The target was a chorismate mutase domain-containing protein from Candidatus Nanohaloarchaea.

Target sequence: MDIEEARRDIDQANKNIVSDVRDRMDAVLEIADRKGREDAEIRDREREEEVKQQFEDLYESKKLPPERGREMAELLIETAVDVQEEVLDR

Starting nanobody, numbered sequentially along the chain: EVQLVESGGGLVQAGESLRLSCAASGSTSDPSFMGWYRQPPGKQREGVAAIFDWGFEYYAESVKGRFAISKANAKNTVYLQMNSLRPEDTAVYYCKVKIGGESYWGQGTQVTVSS

All structures and binding effects described here were computed, and none was measured in an experiment.

## Mutant 1: position 52

Replacing the binder's F with E at position 52, in CDR2, was predicted to destabilize the complex severely. F52 had rested against target V83, E86 and V87, whereas the mutant could not be placed reliably. Glutamate probably suited neither the nonpolar valines nor the like charge of E86. The starting sequence remained the working design.

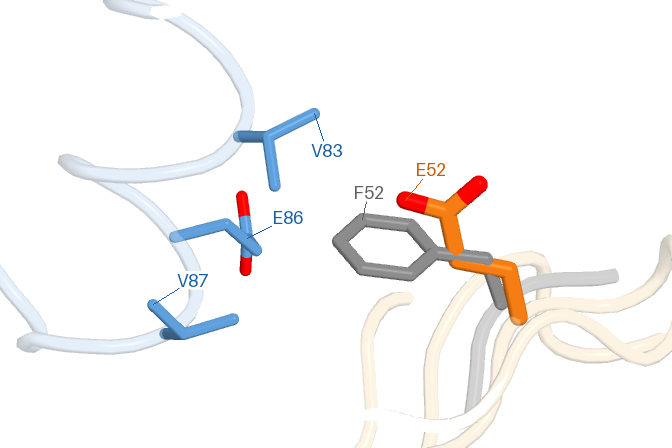
F to E at position 52, overlaid on the earlier pose, with the old side chain gray, the new one orange and target V83, E86 and V87 blue. Throughout, dashed lines are the polar contacts of just the one model drawn; the text counts only contacts that most of the models share.

## Mutant 2: positions 33, 56 and 58

For F to L at position 33 (CDR1), F to I at position 56 and Y to L at position 58 (both CDR2), expected binding was far weaker than the working design's. Between them, the rings had covered target R22, M25, L29, E86 and V87. No dependable pose remained, perhaps because the smaller side chains covered too little. The set was dropped, with no single replacement identifiable as the cause.

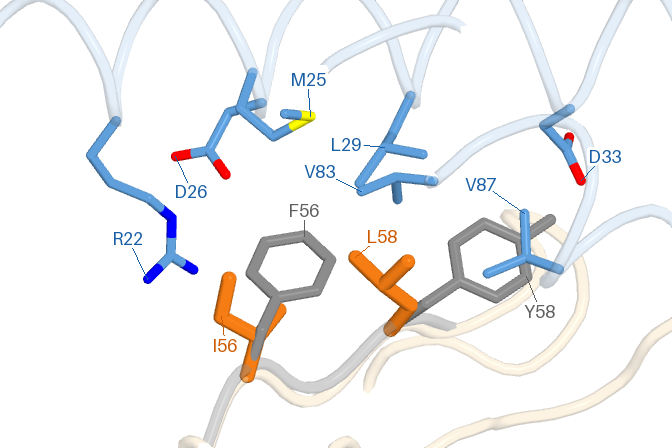
F to I at position 56 and Y to L at position 58, overlaid near target M25, L29 and V87.

## Mutant 3: position 96

Given K to E at position 96, in CDR3, predicted binding dropped. The lysine had formed salt bridges with target E86 and D89, and the mutant's placement was uncertain. Reversing the charge likely turned attraction into repulsion, and K96 stayed.

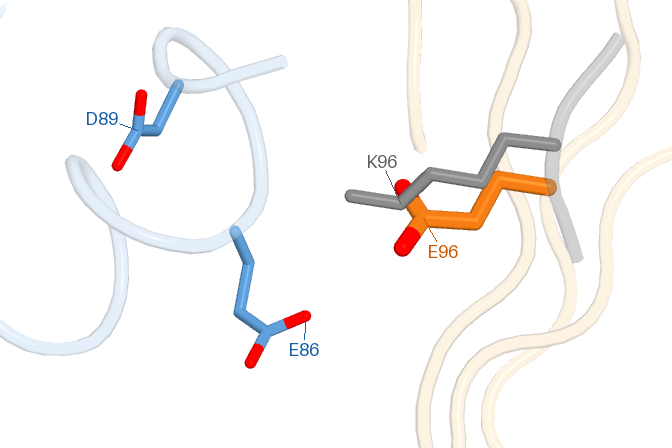
K to E at position 96, with target E86 and D89.

## Mutant 4: position 58

Y to I at position 58 left the working design the better predicted binder. The tyrosine had lain against target L29 and V87, while isoleucine gave no clear binding mode. Hydrophobicity alone seemed insufficient without the ring's reach and flat face, and Y58 was kept.

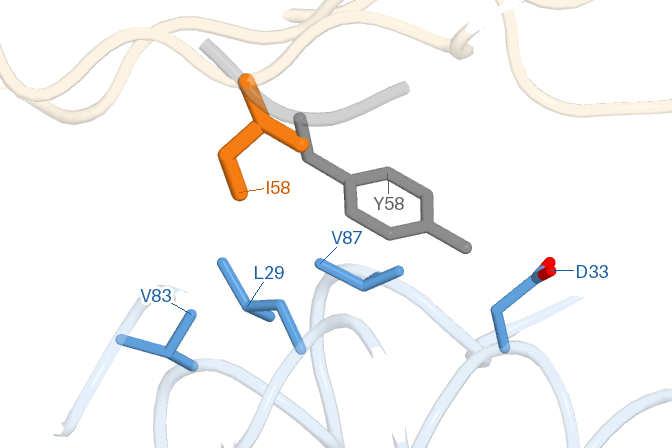
Y to I at position 58, with target L29, D33 and V87.

## Mutant 5: position 58

When Y to F at position 58 was modeled, the complex was essentially unaffected. Phenylalanine met target L29 and V87 as tyrosine had, suggesting that the ring mattered more than its hydroxyl. The working design retained Y58.

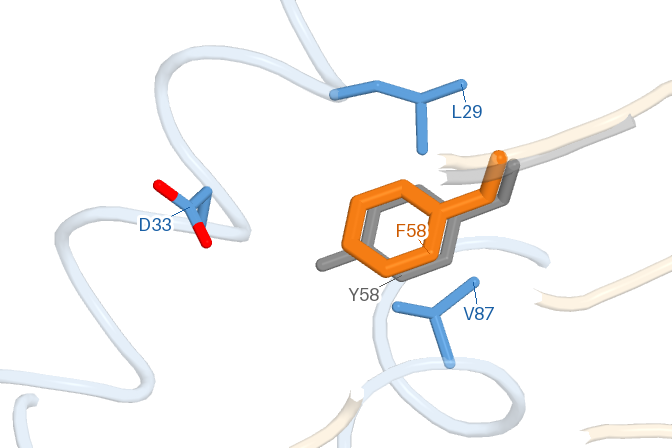
Y to F at position 58, with target L29, D33 and V87.

## Mutant 6: positions 52, 56 and 98

With F to I at position 52, F to L at position 56 and K to P at position 98 (CDR3), predicted binding weakened sharply. Binder F52 had contacted target V83, E86 and V87, and binder F56 target R22, M25 and L29, while the lysine had paired with E86. The mutant had no credible pose and was set aside. Proline removed a charge and may have distorted the loop, but its effect was inseparable from the loss of the rings.

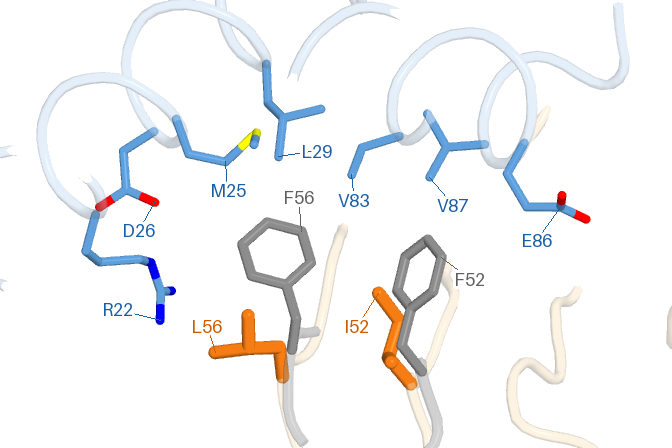
F to I at position 52 and F to L at position 56, overlaid near target M25, L29, V83 and V87.

## Mutant 7: position 52

The computed outcome of F to Y at position 52 was a more stable complex. Tyrosine only grazed target D82, V83, E86 and V87, sitting more loosely than phenylalanine had. Elsewhere, binder Q44 met target R37, binder R45 made a backbone hydrogen bond with that arginine, and binder Y58 hydrogen-bonded to target D33. Target D89 lost its salt bridge with binder K96 and its contact with binder W105. The gain may therefore have come from a shift across the interface. This mutant became the working design.

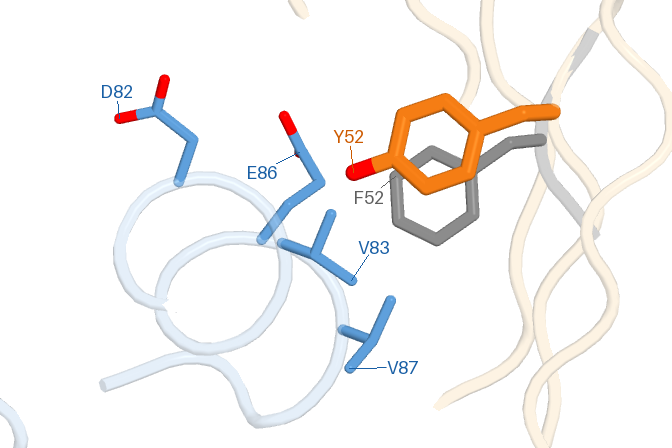
F to Y at position 52, with target D82, V83, E86 and V87.

## Mutant 8: position 98

For K to R at position 98, binding was expected to be much weaker than the working design's. The lysine's salt bridge to target E86 gave way to an unresolved pose. Since the charge was preserved, the bulkier arginine perhaps fitted poorly in this background. K98 stayed.

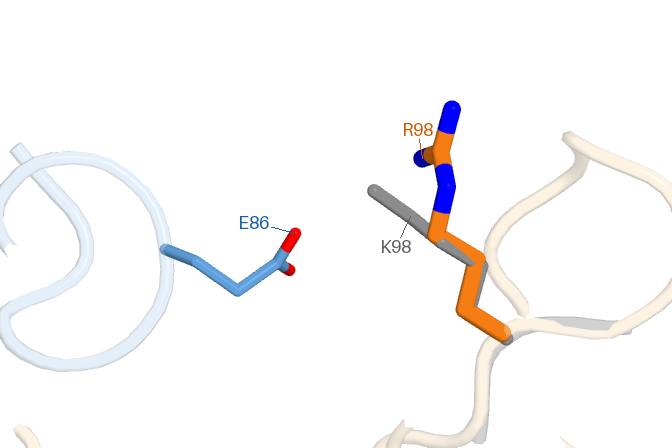
K to R at position 98, overlaid near target E86.

## Mutant 9: position 56

Given F to L at position 56, modeled binding fell steeply. The ring had spanned target R22, M25 and L29, and the mutant found no settled position. Leucine may have been too small to hold that patch as this design sat, and it was not adopted.

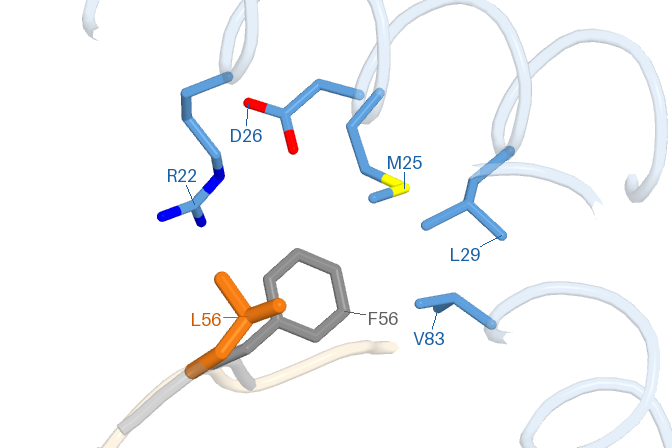
F to L at position 56, overlaid near target R22, M25 and L29.

## Mutant 10: position 33

F to I at position 33 left the working design by far the better predicted binder. The ring had leaned on target E86, and no trustworthy pose emerged without it. Short, branched isoleucine probably could not offer the same broad surface, and F33 was retained.

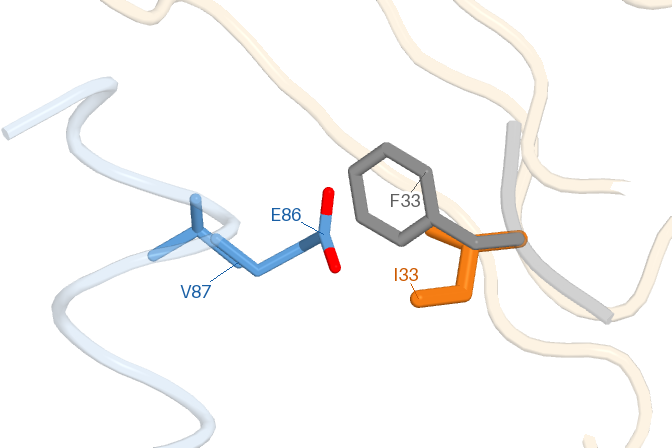
F to I at position 33, overlaid near target E86 and V87.

## Mutant 11: positions 52, 56 and 98

When Y to F at position 52, F to L at position 56 and K to R at position 98 were modeled together, the complex was stabilized. The restored phenylalanine again sat closely against target V83, E86 and V87. The leucine kept target M25 and L29 but exchanged R22 for V83, and the arginine preserved the salt bridge to E86. Target V87 gained packing from binder F33 and a hydrogen bond to its backbone from binder Y37. Binder Y58 gained packing against target D33 and lost it against L88, and the contacts of binder Q44 and R45 with target R37 disappeared.

Binder L56 and R98 had each fared badly alone alongside Y52, so their effects apparently depended on F52 or on each other. All three replacements entered the working design, and none could be credited separately.

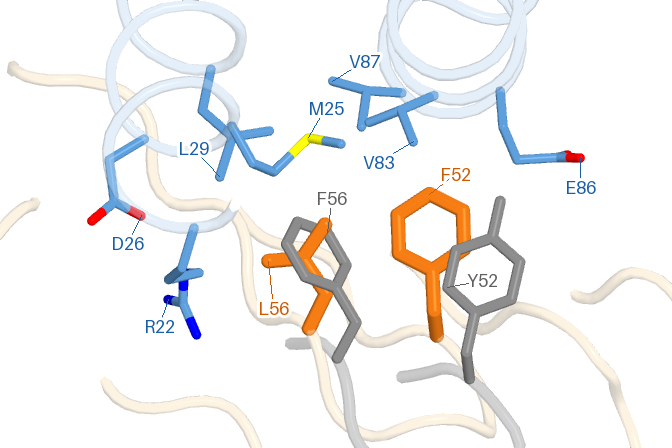
Y to F at position 52 and F to L at position 56, with target M25, L29, V83, E86 and V87.

## Mutant 12: position 103

With S to T at position 103, in CDR3, predicted binding held steady. Serine had brushed target E86, and threonine brushed D89 instead. An added methyl group seemed to matter little at so marginal a contact, and S103 stayed.

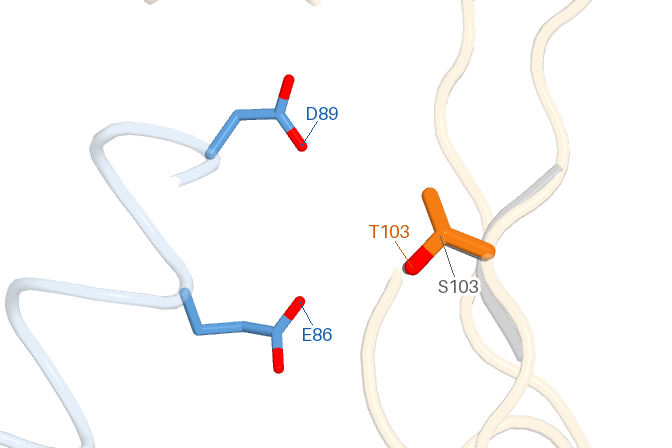
S to T at position 103, with target E86 and D89.

## Mutant 13: position 58

Y to N at position 58 was predicted to destabilize the complex greatly. Tyrosine had packed against target L29, D33 and V87 and hydrogen-bonded to D33, whereas the mutant lacked a reliable pose. Asparagine can form hydrogen bonds too, but was presumably too short and polar to replace the ring. Y58 remained.

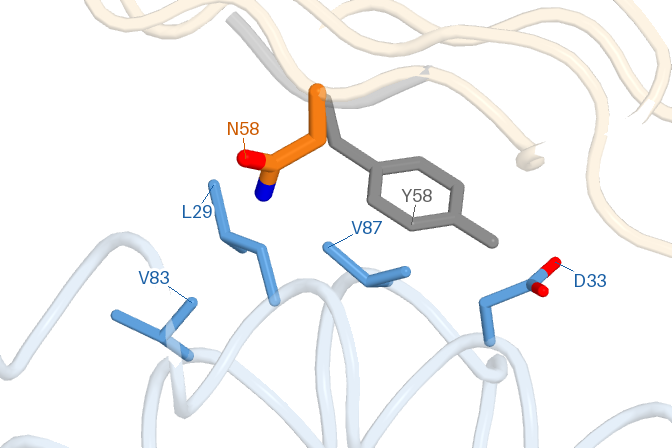
Y to N at position 58, overlaid near target L29, D33 and V87.

## Mutant 14: position 33

For F to M at position 33, expected binding was far below the working design's. Phenylalanine had covered target E86 and V87, but methionine scarcely reached E86. Binder L56 also lost target V83, and binder K96 lost its salt bridge to target E86. The rigid ring, which was kept, may have helped to seat these other contacts.

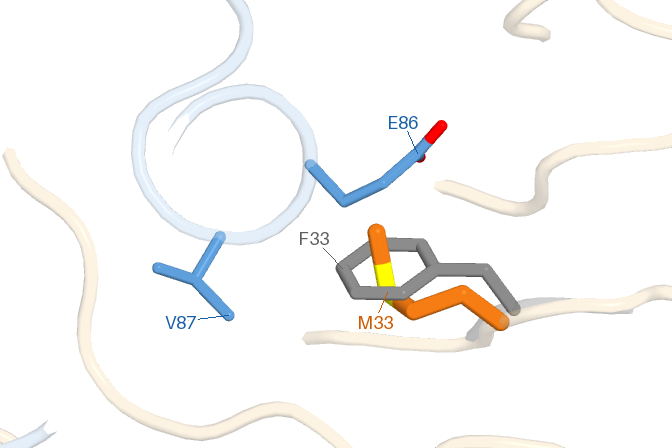
F to M at position 33, with target E86 and V87.

## Mutant 15: position 33

Given F to L at position 33, computed binding declined. Leucine held target E86 but not V87. Target E86 lost its backbone hydrogen bond from binder Y37 and its salt bridge with binder K96, and binder L56 left target V83. Target D89 gained a salt bridge from binder R98 and a hydrogen bond from binder S103, which apparently did not make up the loss. F33 stayed.

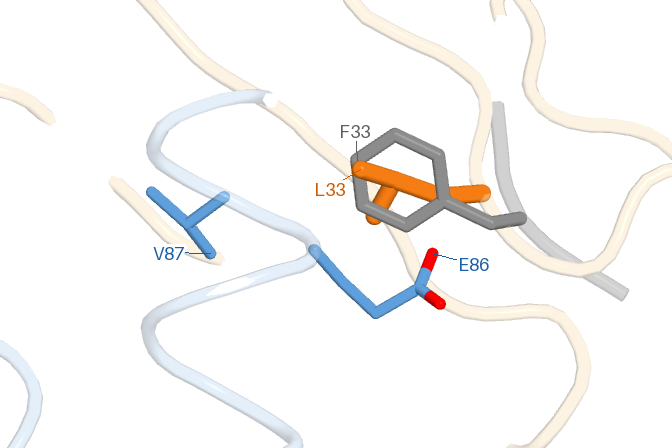
F to L at position 33, with target E86 and V87.

## Mutant 16: position 31

The mutant with P to A at position 31, in CDR1, was predicted to match the working design. Neither residue touched the target consistently, which probably explained the tolerance, although binder K96 lost its hydrogen bond to the backbone of target E86 and its packing against D89. P31 was kept.

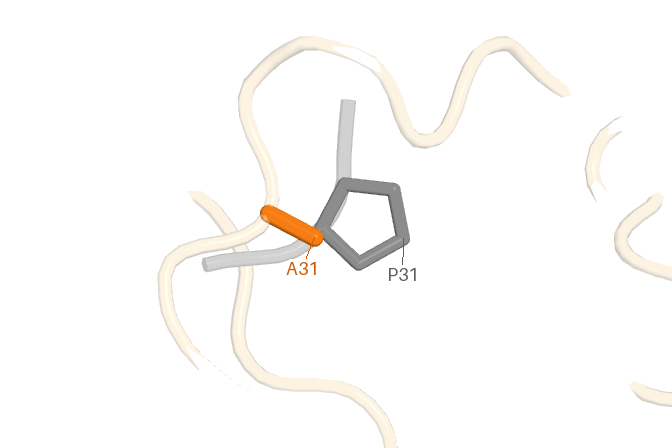
P to A at position 31, with no target residue near enough to draw.

## Mutant 17: position 54

When W to Y at position 54, in CDR2, was modeled, the complex became more stable. Both rings only skimmed target V83, so the contacts did not explain the gain. Y54 joined the working design.

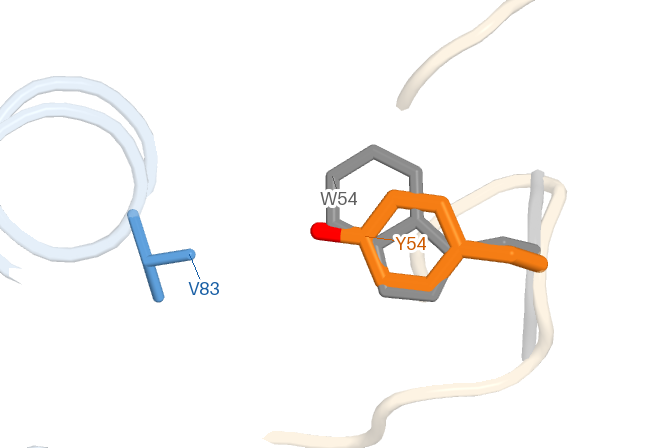
W to Y at position 54, with target V83.

## Mutant 18: position 52

With F to L at position 52, predicted binding weakened greatly. The ring had bridged target V83, E86 and V87, and leucine yielded no convincing pose. As only phenylalanine and tyrosine had done well here, the site appeared to need an aromatic face. F52 stayed.

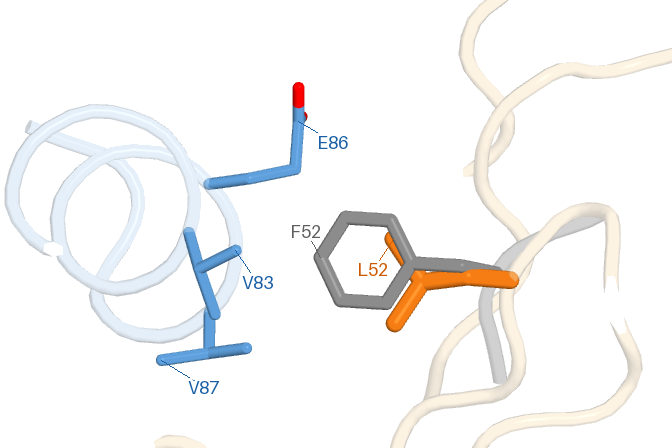
F to L at position 52, overlaid near target V83, E86 and V87.

## Mutant 19: position 33

The computed outcome of F to Y at position 33 was a much less stable complex. Phenylalanine had fitted against target E86 and V87, but the mutant could not be positioned with confidence. The added hydroxyl may have lacked room or been buried without a partner. F33 was retained.

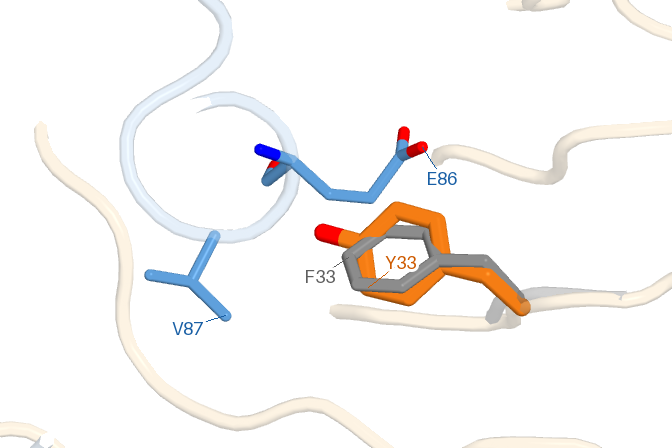
F to Y at position 33, overlaid near target E86 and V87.

## The final design and what the target favored

The best design was mutant 17: EVQLVESGGGLVQAGESLRLSCAASGSTSDPSFMGWYRQPPGKQREGVAAIFDYGLEYYAESVKGRFAISKANAKNTVYLQMNSLRPEDTAVYYCKVRIGGESYWGQGTQVTVSS

It differed from the start by W to Y at position 54, F to L at position 56 and K to R at position 98. It was predicted to bind far better than the starting nanobody, with moderate confidence in the modeled interface.

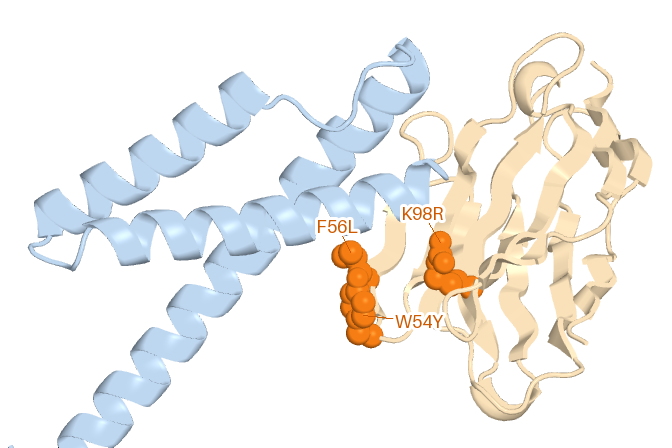
The final complex, with the target pale blue, the binder pale orange and the side chains that differ from the start as orange spheres.

The predictions favored a binder that covered the target's helical patch of M25, L29, V83 and V87 with nonpolar side chains and met target E86 and D89 with positive charge. Binder position 33 was strict, preferring phenylalanine to isoleucine, leucine, methionine and even tyrosine. Positions 52 and 58 accepted phenylalanine or tyrosine, and position 54 did better with tyrosine than tryptophan. Binder K96, R98 and framework R45 supplied the salt bridges, while framework Y37 hydrogen-bonded to the target backbone at E86 and V87.

The predictions disfavored non-aromatic side chains at binder positions 33, 52 and 58, and acidic ones facing target E86 and D89. Binder L56 and R98 were favored only together and with F52, so those three are best carried forward as a set.